Editing a helical minibinder against a Bacillaceae replication protein

A surface that mixes greasy side chains with charged ones poses a chemical problem: a binder has to cover the hydrophobic groups without stranding the neighboring charges away from water. The site on this target, a replication protein from Bacillaceae, was such a surface, with isoleucine, valine and phenylalanine set among aspartates and arginines. All structures and binding outcomes here were computed, and none was measured in an assay.

Target sequence: MKYSQEQLTKHFGHPAGFSRTSNTLIRLFTLLESFNSDTAGLYAYLRSCRNTTDPKMQGIVWRSPEYLQAQSGLGRKAFDSRLAVLKKYGLVDTVKSPVVANKDYFVVLDPLSRDEFITRYPDQIDAFFTVVDEINDRTAADRDRR

Starting binder, 65 residues: MSEEEAREELLKEVRFRLFDLKLDEIQAFADANRKYATGDKEAERKYQEAKARYEDYREKYKDLL

Predicted starting complex, target first:
């Protein structure tokens, strides 16, 4: 049984297409508590699914949570916990449908800019730089012992 | 502009500058470490200067932070 190119594109996107993910998400949000690479991966997946063509549905993911979990490759517990982290840090929200009564959807929000992140989460950046200082101090100490 | 708004704008500036100074220090360390075996005193001096710029700036604004 073969699928049409239209069906394949609907579920998996055009094979020549690609999704972009901000460096702020990949390199800075991962400094936040509980925000690991799986959390960033889930955001990138949901962002690839969000509507960008219908103004009434801007940023909304119309697929069911069950469909999204299945295509994310995460188990139910992992999906729910990573999604909760995305909501905690303002990257995903739940909104009421503008067109279907009593229907809720996920909306995928843009990450903070680098400058916004630095002003919002300075302690997490300082904690990371402390780790870098410790690494560099060990490197210098090892170097000096030789 | 209110006193609180002026304080918040200064804090943003200080945090951006600290971020940049720390990155400069980290890069200068990488350069000094790469050149250590050759005895390059200039690379080590540049590292110590970058480190001092970060520390002095942070001390200057410690009460704000």
């Amino acid at each position: 049984m073969k699928y049409s190119q239209e069906q394949l594109t609907k579920h998996f996107g055009h094979p020549a297409g690609f999704s972009r993910t901000s460096n702020t998400l990949i390199r800075l949000f991962t400094l936040l508590e509980s925000f690991n690479s799986d959390t960033a991966g889930l955001y990138a997946y949901l962002r690839s699914c969000r509507n960008t063509t219908d103004p009434k549905m801007q940023g909304i993911v119309w697929r069911s949570p069950e469909y999204l979990q299945a295509q994310s490759g995460l188990g139910r517990k992992a999906f729910d916990s990573r999604l909760a982290v995305l909501k905690k840090y303002g990257l995903v929200d739940t909104v009421k449908s503008p067109v279907v009564a009593n229907k809720d959807y996920f909306v995928v929000l843009d990450p903070l800019s680098r400058d916004e992140f630095i002003t919002r989460y300075p302690d997490q950046i300082d904690a990371f730089f402390t780790v870098v200082d410790e690494i560099n101090d060990r490197t210098a100490a090892d170097r000096d012992r030789r | 502009m209110s006193e609180e708004e002026a304080r918040e704008e200064l804090l943003k500036e200080v945090r951006f500058r600290l971020f940049d100074l720390k990155l400069d220090e980290i890069q200068a360390f990488a350069d000094a470490n790469r050149k250590y075996a050759t005895g390059d005193k200039e690379a080590e001096r540049k590292y110590q200067e970058a480190k001092a710029r970060y520390e002095d700036y942070r001390e200057k604004y410690k009460d704000l932070l």

The binder laid its first helix along the target's helices. Binder residues K12, R15 and F16 gathered around target T119; F19, K22, L23 and I26 met target F129; and F29, N33 and Y36 covered the target from N136 to D144. From the second helix, R58 paired with target D126. Each mutant was built on, and compared with, the working design, meaning the best so far. All edits were to the binder.

1. E8K read as a probable gain in predicted affinity. Neither side chain at this first-helix position held a steady contact, although binder R15 acquired a salt bridge to target D126. Any benefit of the charge reversal was presumably indirect. E8K entered the working design.

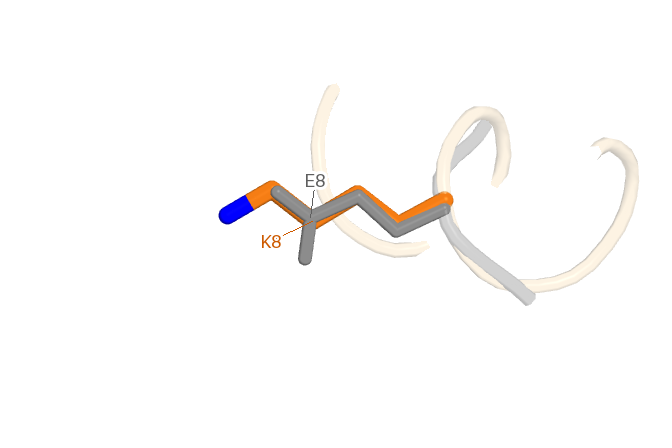
E8K, with no target residue near enough to draw; close-ups show the old side chain in gray, the new in orange and target residues in blue. Throughout, dashed lines are the polar contacts of just the one model drawn; some don't hold up in repeat predictions, and the text doesn't count them.

2. For R15W/E44A, the modelled interface bound far worse. R15 had rested against target P122 and paired with D126, while E44, in the second helix, only grazed target R143. The mutant could not be placed reliably. A bulky, neutral indole replacing arginine seemed the likelier cause, but neither edit was tried alone.

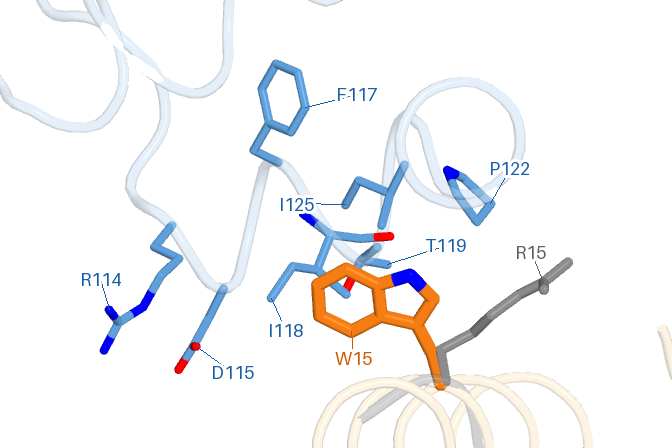
R15W, overlaid on the earlier pose, near target I118, T119, P122 and I125.

3. Introduced together, F16M/R58Q left predicted affinity about the same. Methionine kept the contact with target D115 but lost I118, and binder F19 reached target R114. Both R58 and R15 gave up their salt bridges to target D126, suggesting that these were dispensable. The working design was unchanged.

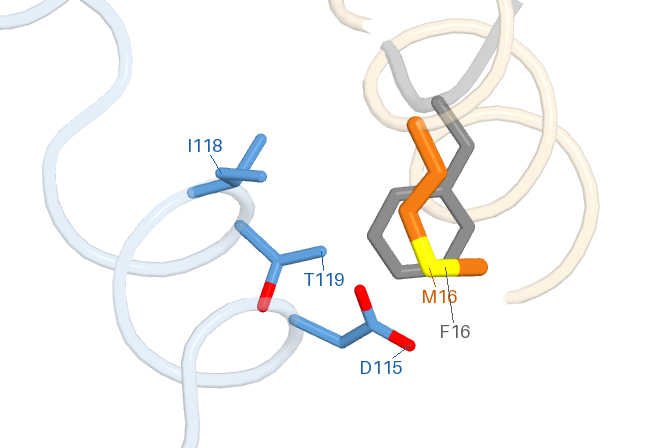
F16M beside target D115, I118 and T119.

4. L23D boosted predicted binding. Leucine had leaned on target F129, whereas aspartate made no lasting contact. Elsewhere, binder F19 reached target L28 and R114, binder D20 formed a salt bridge with R114, and R15 let go of D126. The new contacts may have outweighed the lost ones, and L23D was carried forward.

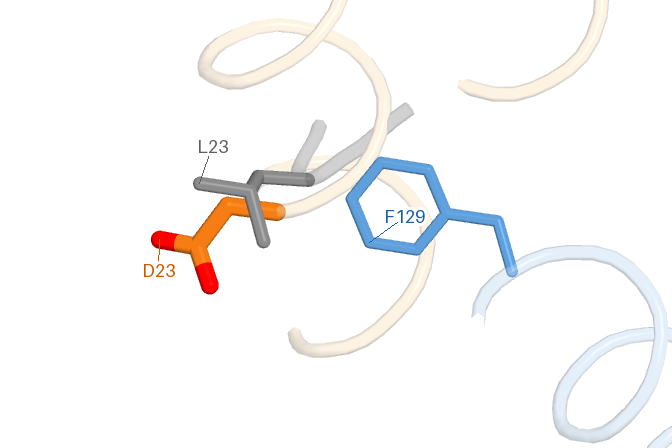
L23D beside target F129.

5. D23L/A52Q read as a probable loss in predicted affinity. Leucine returned to target F129 and the R15 bridge re-formed, but the contacts that F19 and D20 had just gained disappeared. Position 52, in the second helix, had no steady partner as either residue. The pattern mirrored the previous mutant, though A52Q could have contributed.

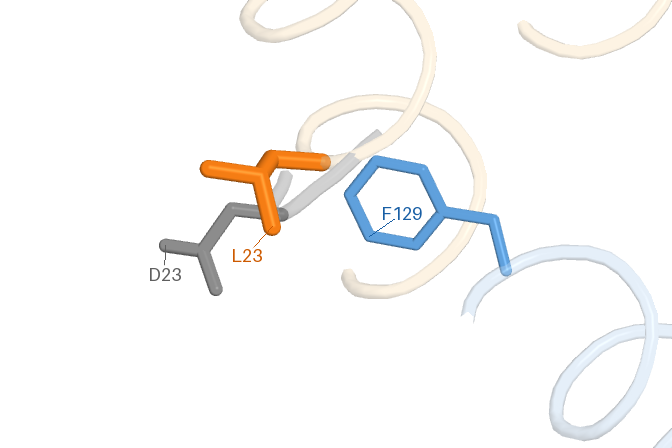
D23L beside target F129.

6. For R15I/R58G, the computed interface bound far worse, with no trustworthy pose. The edits removed the arginine lying against target P122 and the one paired with D126. Isoleucine is short and branched, and glycine tends to destabilize helices, so either could have been responsible.

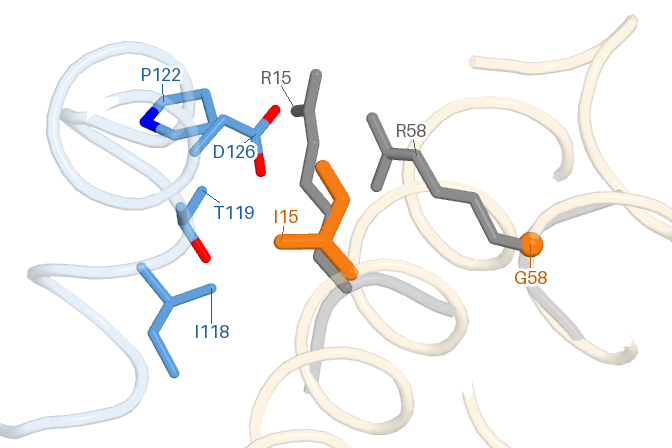
R15I/R58G, overlaid on the earlier pose, near target I118, T119, P122 and D126.

7. With F19M/E44D, predicted affinity was severely compromised, and the binder found no dependable placement. F19 had sat among target L28, R114, I118, I125 and F129, whereas E44 only brushed R143. Flexible methionine may have been a poor substitute for a flat ring, although the edit was not isolated.

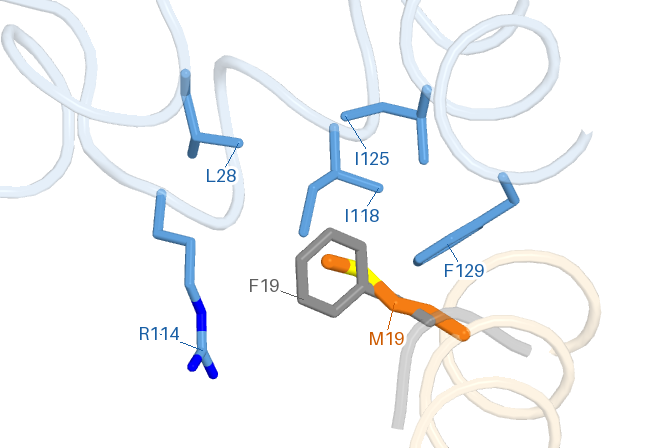
F19M among target L28, R114, I118, I125 and F129.

8. F29H/R58Q sharply reduced predicted binding and left the pose uncertain. F29 had covered target N136 and T139, and R58 had paired with D126. Since R58Q had been tolerated alongside F16M, suspicion fell on the smaller, more polar ring at position 29.

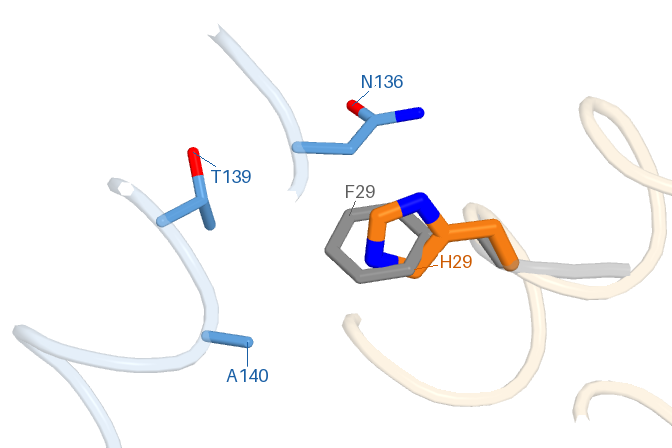
F29H, overlaid on the earlier pose, near target N136, T139 and A140.

9. F29H/Y36H read as a large loss in predicted affinity. H29 still touched target N136 and T139 and added a hydrogen bond to N136. H36 stayed against R143 but lacked tyrosine's hydrogen bond to D144. In the second helix, E44 and K51 gained salt bridges to target R143 and D137, and Y54 reached F129. These additions evidently did not compensate, perhaps because the larger rings had buried more nonpolar surface.

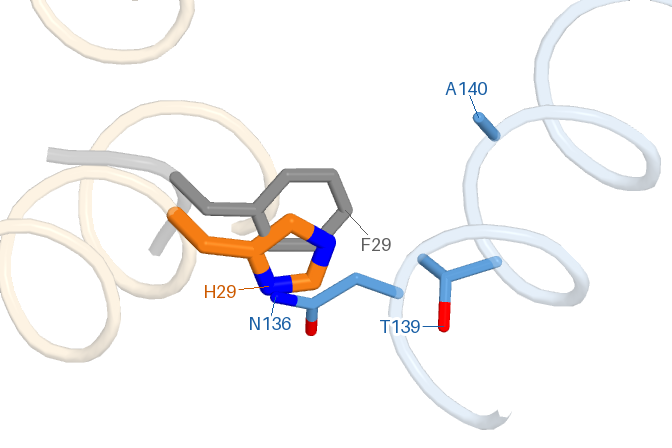
F29H beside target N136, T139 and A140.

10. For F16I/Q27N, the modelled interface bound better. Isoleucine kept target D115 and exchanged I118 for T119, while position 27 had no steady contact before or after. A compact aliphatic group may have suited this partly polar patch, but the credit could not be divided. Both edits joined the working design.

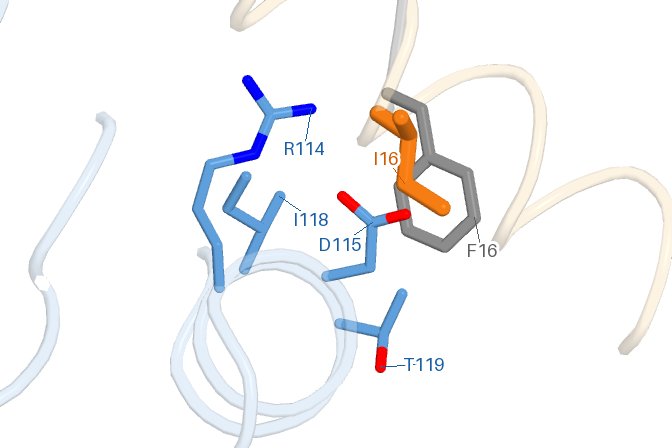
F16I beside target R114, D115, I118 and T119.

11. With I16V, predicted affinity was essentially conserved. Valine, one carbon shorter, held target D115 but lost T119, so that contact apparently mattered little. The working design kept isoleucine.

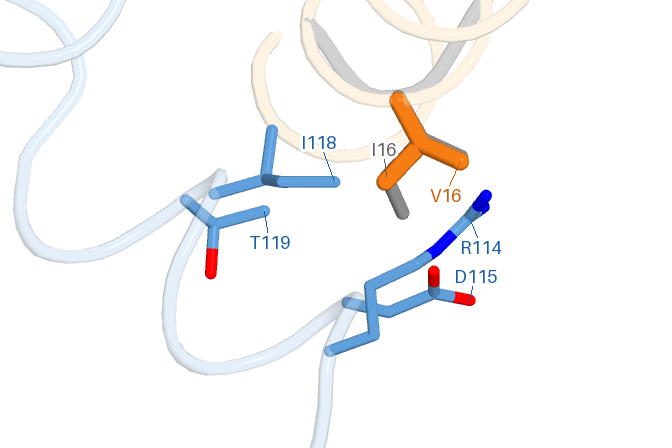
I16V beside target R114, D115, I118 and T119.

12. K22N greatly reduced predicted binding, and no convincing pose emerged. Lysine had done two jobs, laying its hydrocarbon chain against target F129 and pairing its amine with D133. Short, neutral asparagine was probably unable to do either. As a single edit, this tied the loss directly to position 22.

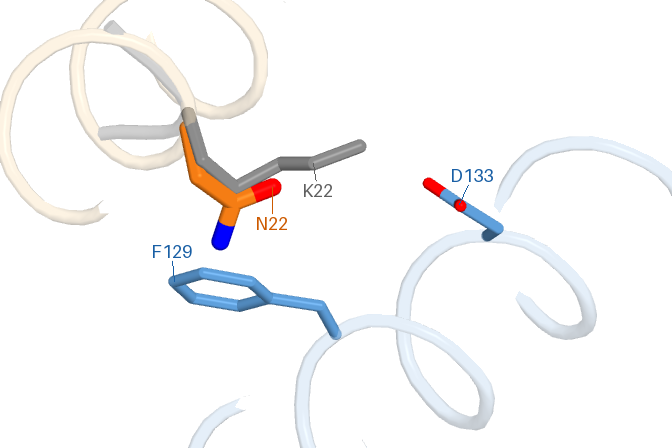
K22N, overlaid on the earlier pose, near target F129 and D133.

13. K12L/F19I read as a probable loss in predicted affinity. Position 12 moved from target T119 to D115 and I118, and binder R15 also reached I118, while binder I16 lost D115 and T119. I19 retained target I118, I125 and F129 but missed L28 and R114, and the D20 salt bridge vanished. Isoleucine seemed to fill only part of the ring's space, though K12L may have shared the blame.

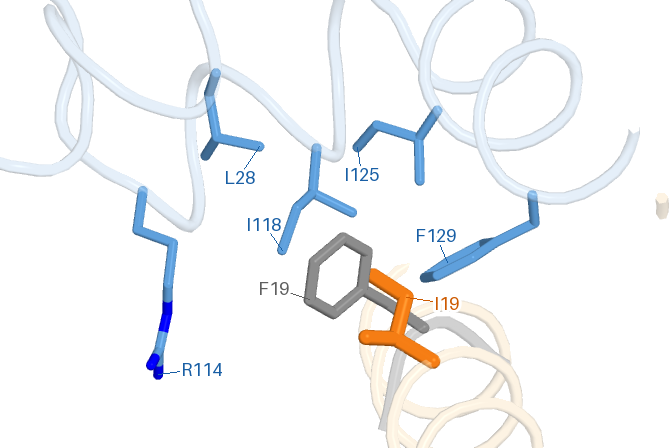
F19I among target L28, R114, I118, I125 and F129.

14. For F19K, the computed interface bound far worse, and the binder's position became unreliable. This lone edit put a positive charge where a ring had nestled among target L28, I118, I125 and F129, next to R114. Burying an amine there would likely be costly.

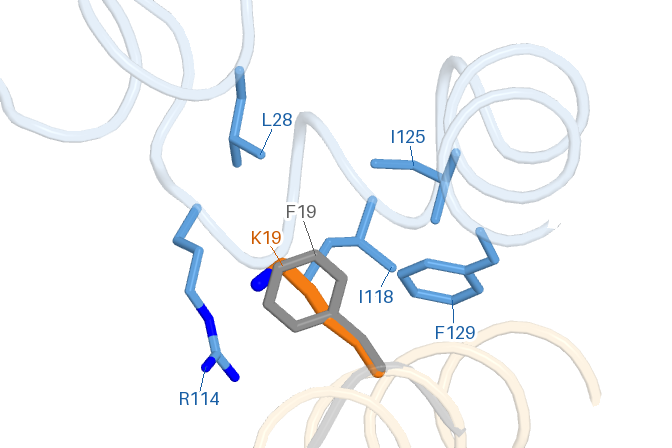
F19K, overlaid on the earlier pose, among target L28, R114, I118, I125 and F129.

15. Introducing K12R left predicted affinity about where it was. Arginine lay against target T119 much as lysine had, consistent with either long, basic side chain serving there. The working design kept lysine.

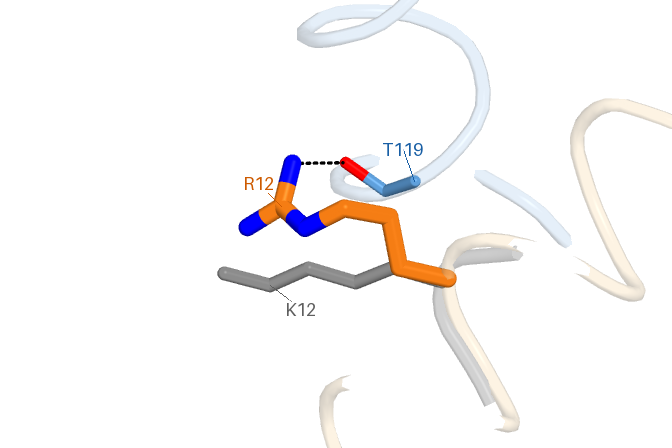
K12R beside target T119.

16. K12Q/K22F steeply reduced predicted binding. Q12 still met target T119. F22 touched target F128, F129 and V132 but could not pair with D133, and the pose shifted. Binder R15, I16 and L18 picked up target I125, I118 and F129 respectively, while I16 lost T119, I26 lost V132, and E25 moved away from the like-charged D133. Read alongside K22N, this suggested that hydrophobic contact could not replace the salt bridge, although K12Q was not tested separately.

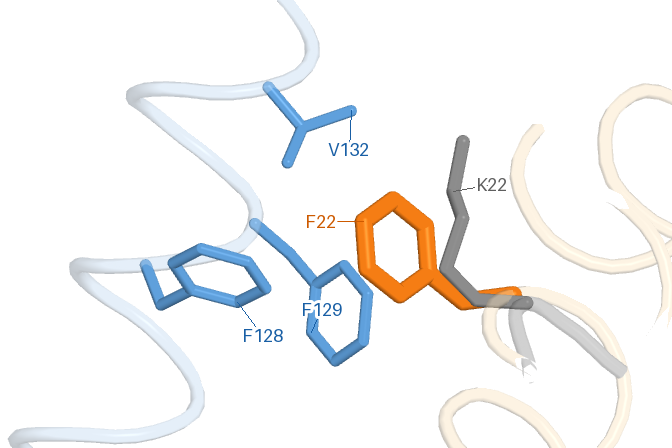
K22F near target F128, F129 and V132, with the old binder overlaid on the new pose.

17. K12R/I16E read as a probable loss in predicted affinity. R12 only skimmed target T119, and E16 lost T119 while bringing its carboxylate close to target D115. Because K12R alone had changed little, repulsion between the two acids was the likely explanation.

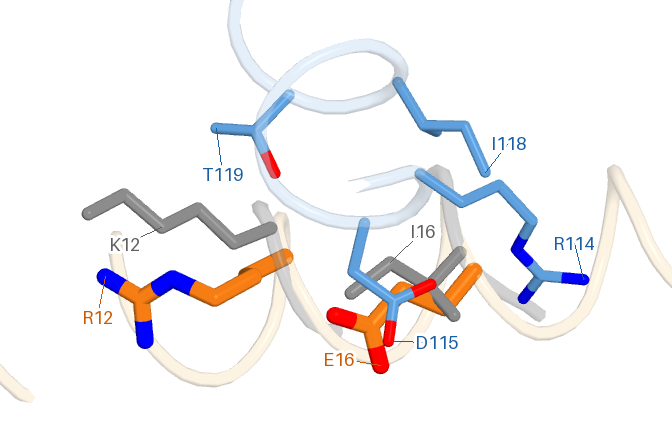
K12R/I16E beside target R114, D115, I118 and T119.

18. For A6E/D23L, the modelled interface bound better. Position 6 had no steady contact as either residue. Leucine again met target F129, this time without costing the F19 and D20 contacts around R114. Keeping both sets may have helped, but D23L now had a different partner edit and background from mutant 5, so it could not be credited alone. Both edits were carried forward.

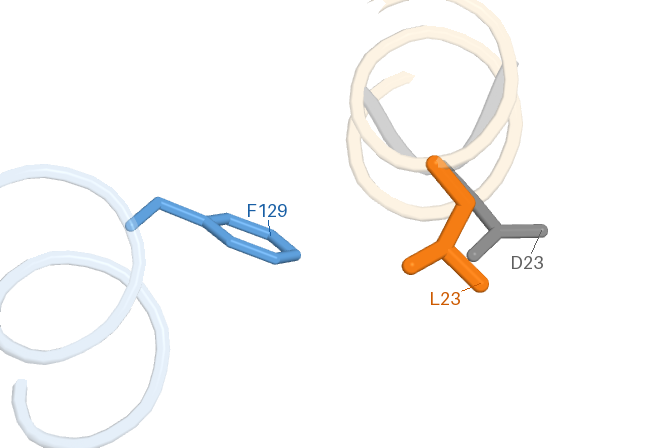
D23L beside target F129.

19. With F19Y/F29T, predicted affinity was badly compromised. Y19 kept all of phenylalanine's neighbors but brought a hydroxyl into largely nonpolar surroundings. T29 held target N136 and lost T139 and A140; binder N33 took these up and hydrogen-bonded to the N136 backbone. Either the added hydroxyl or the missing ring could have explained the loss.

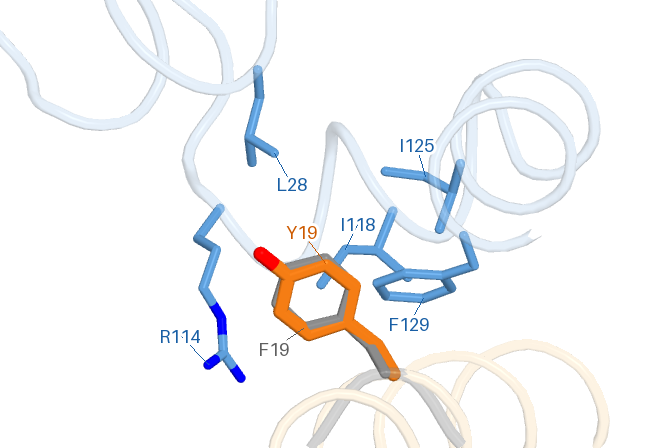
F19Y among target L28, R114, I118, I125 and F129.

The best design overall was mutant 18, which differed from the start by A6E/E8K/F16I/Q27N, position 23 having returned to leucine. It was predicted to bind far better than the starting binder, with a confidently modelled interface. Only position 16 among these contacted the target steadily, so direct contacts explained the gain only in part.

Final binder: MSEEEERKELLKEVRIRLFDLKLDEINAFADANRKYATGDKEAERKYQEAKARYEDYREKYKDLL

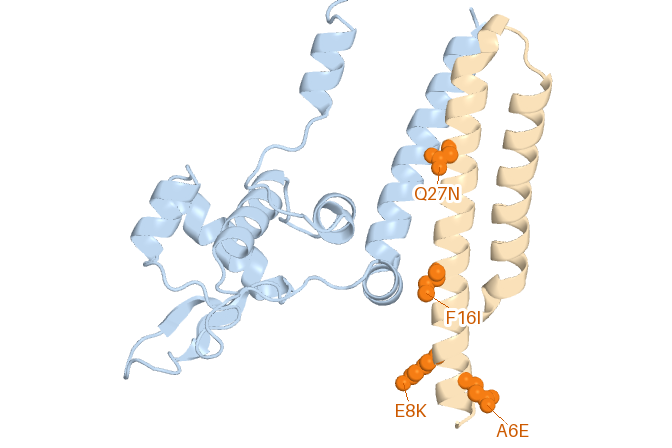
The final complex, with the target in pale blue, the binder in pale orange and the side chains that differ from the start as orange spheres.

For this target, the predictions favored an interface carried by the binder's first helix. The clearest preferences were phenylalanine at 19, among target L28, R114, I118, I125 and F129, and lysine at 22, spanning target F129 and D133. They also favored keeping R15 against target P122 and F29 over N136, T139 and A140, though that evidence came only from paired edits. Position 16 suited isoleucine or valine, and position 12 lysine or arginine. In the best design, binder D20 paired with target R114, L23 and I26 met F129, and N33 and Y36 engaged R143, although the merit of leucine at 23 depended on context.

The predictions argued against a charge in place of F19, a neutral residue at 22, an acid facing target D115, and smaller polar residues at 29. Added contacts elsewhere did not make up for such edits in the modelled complexes.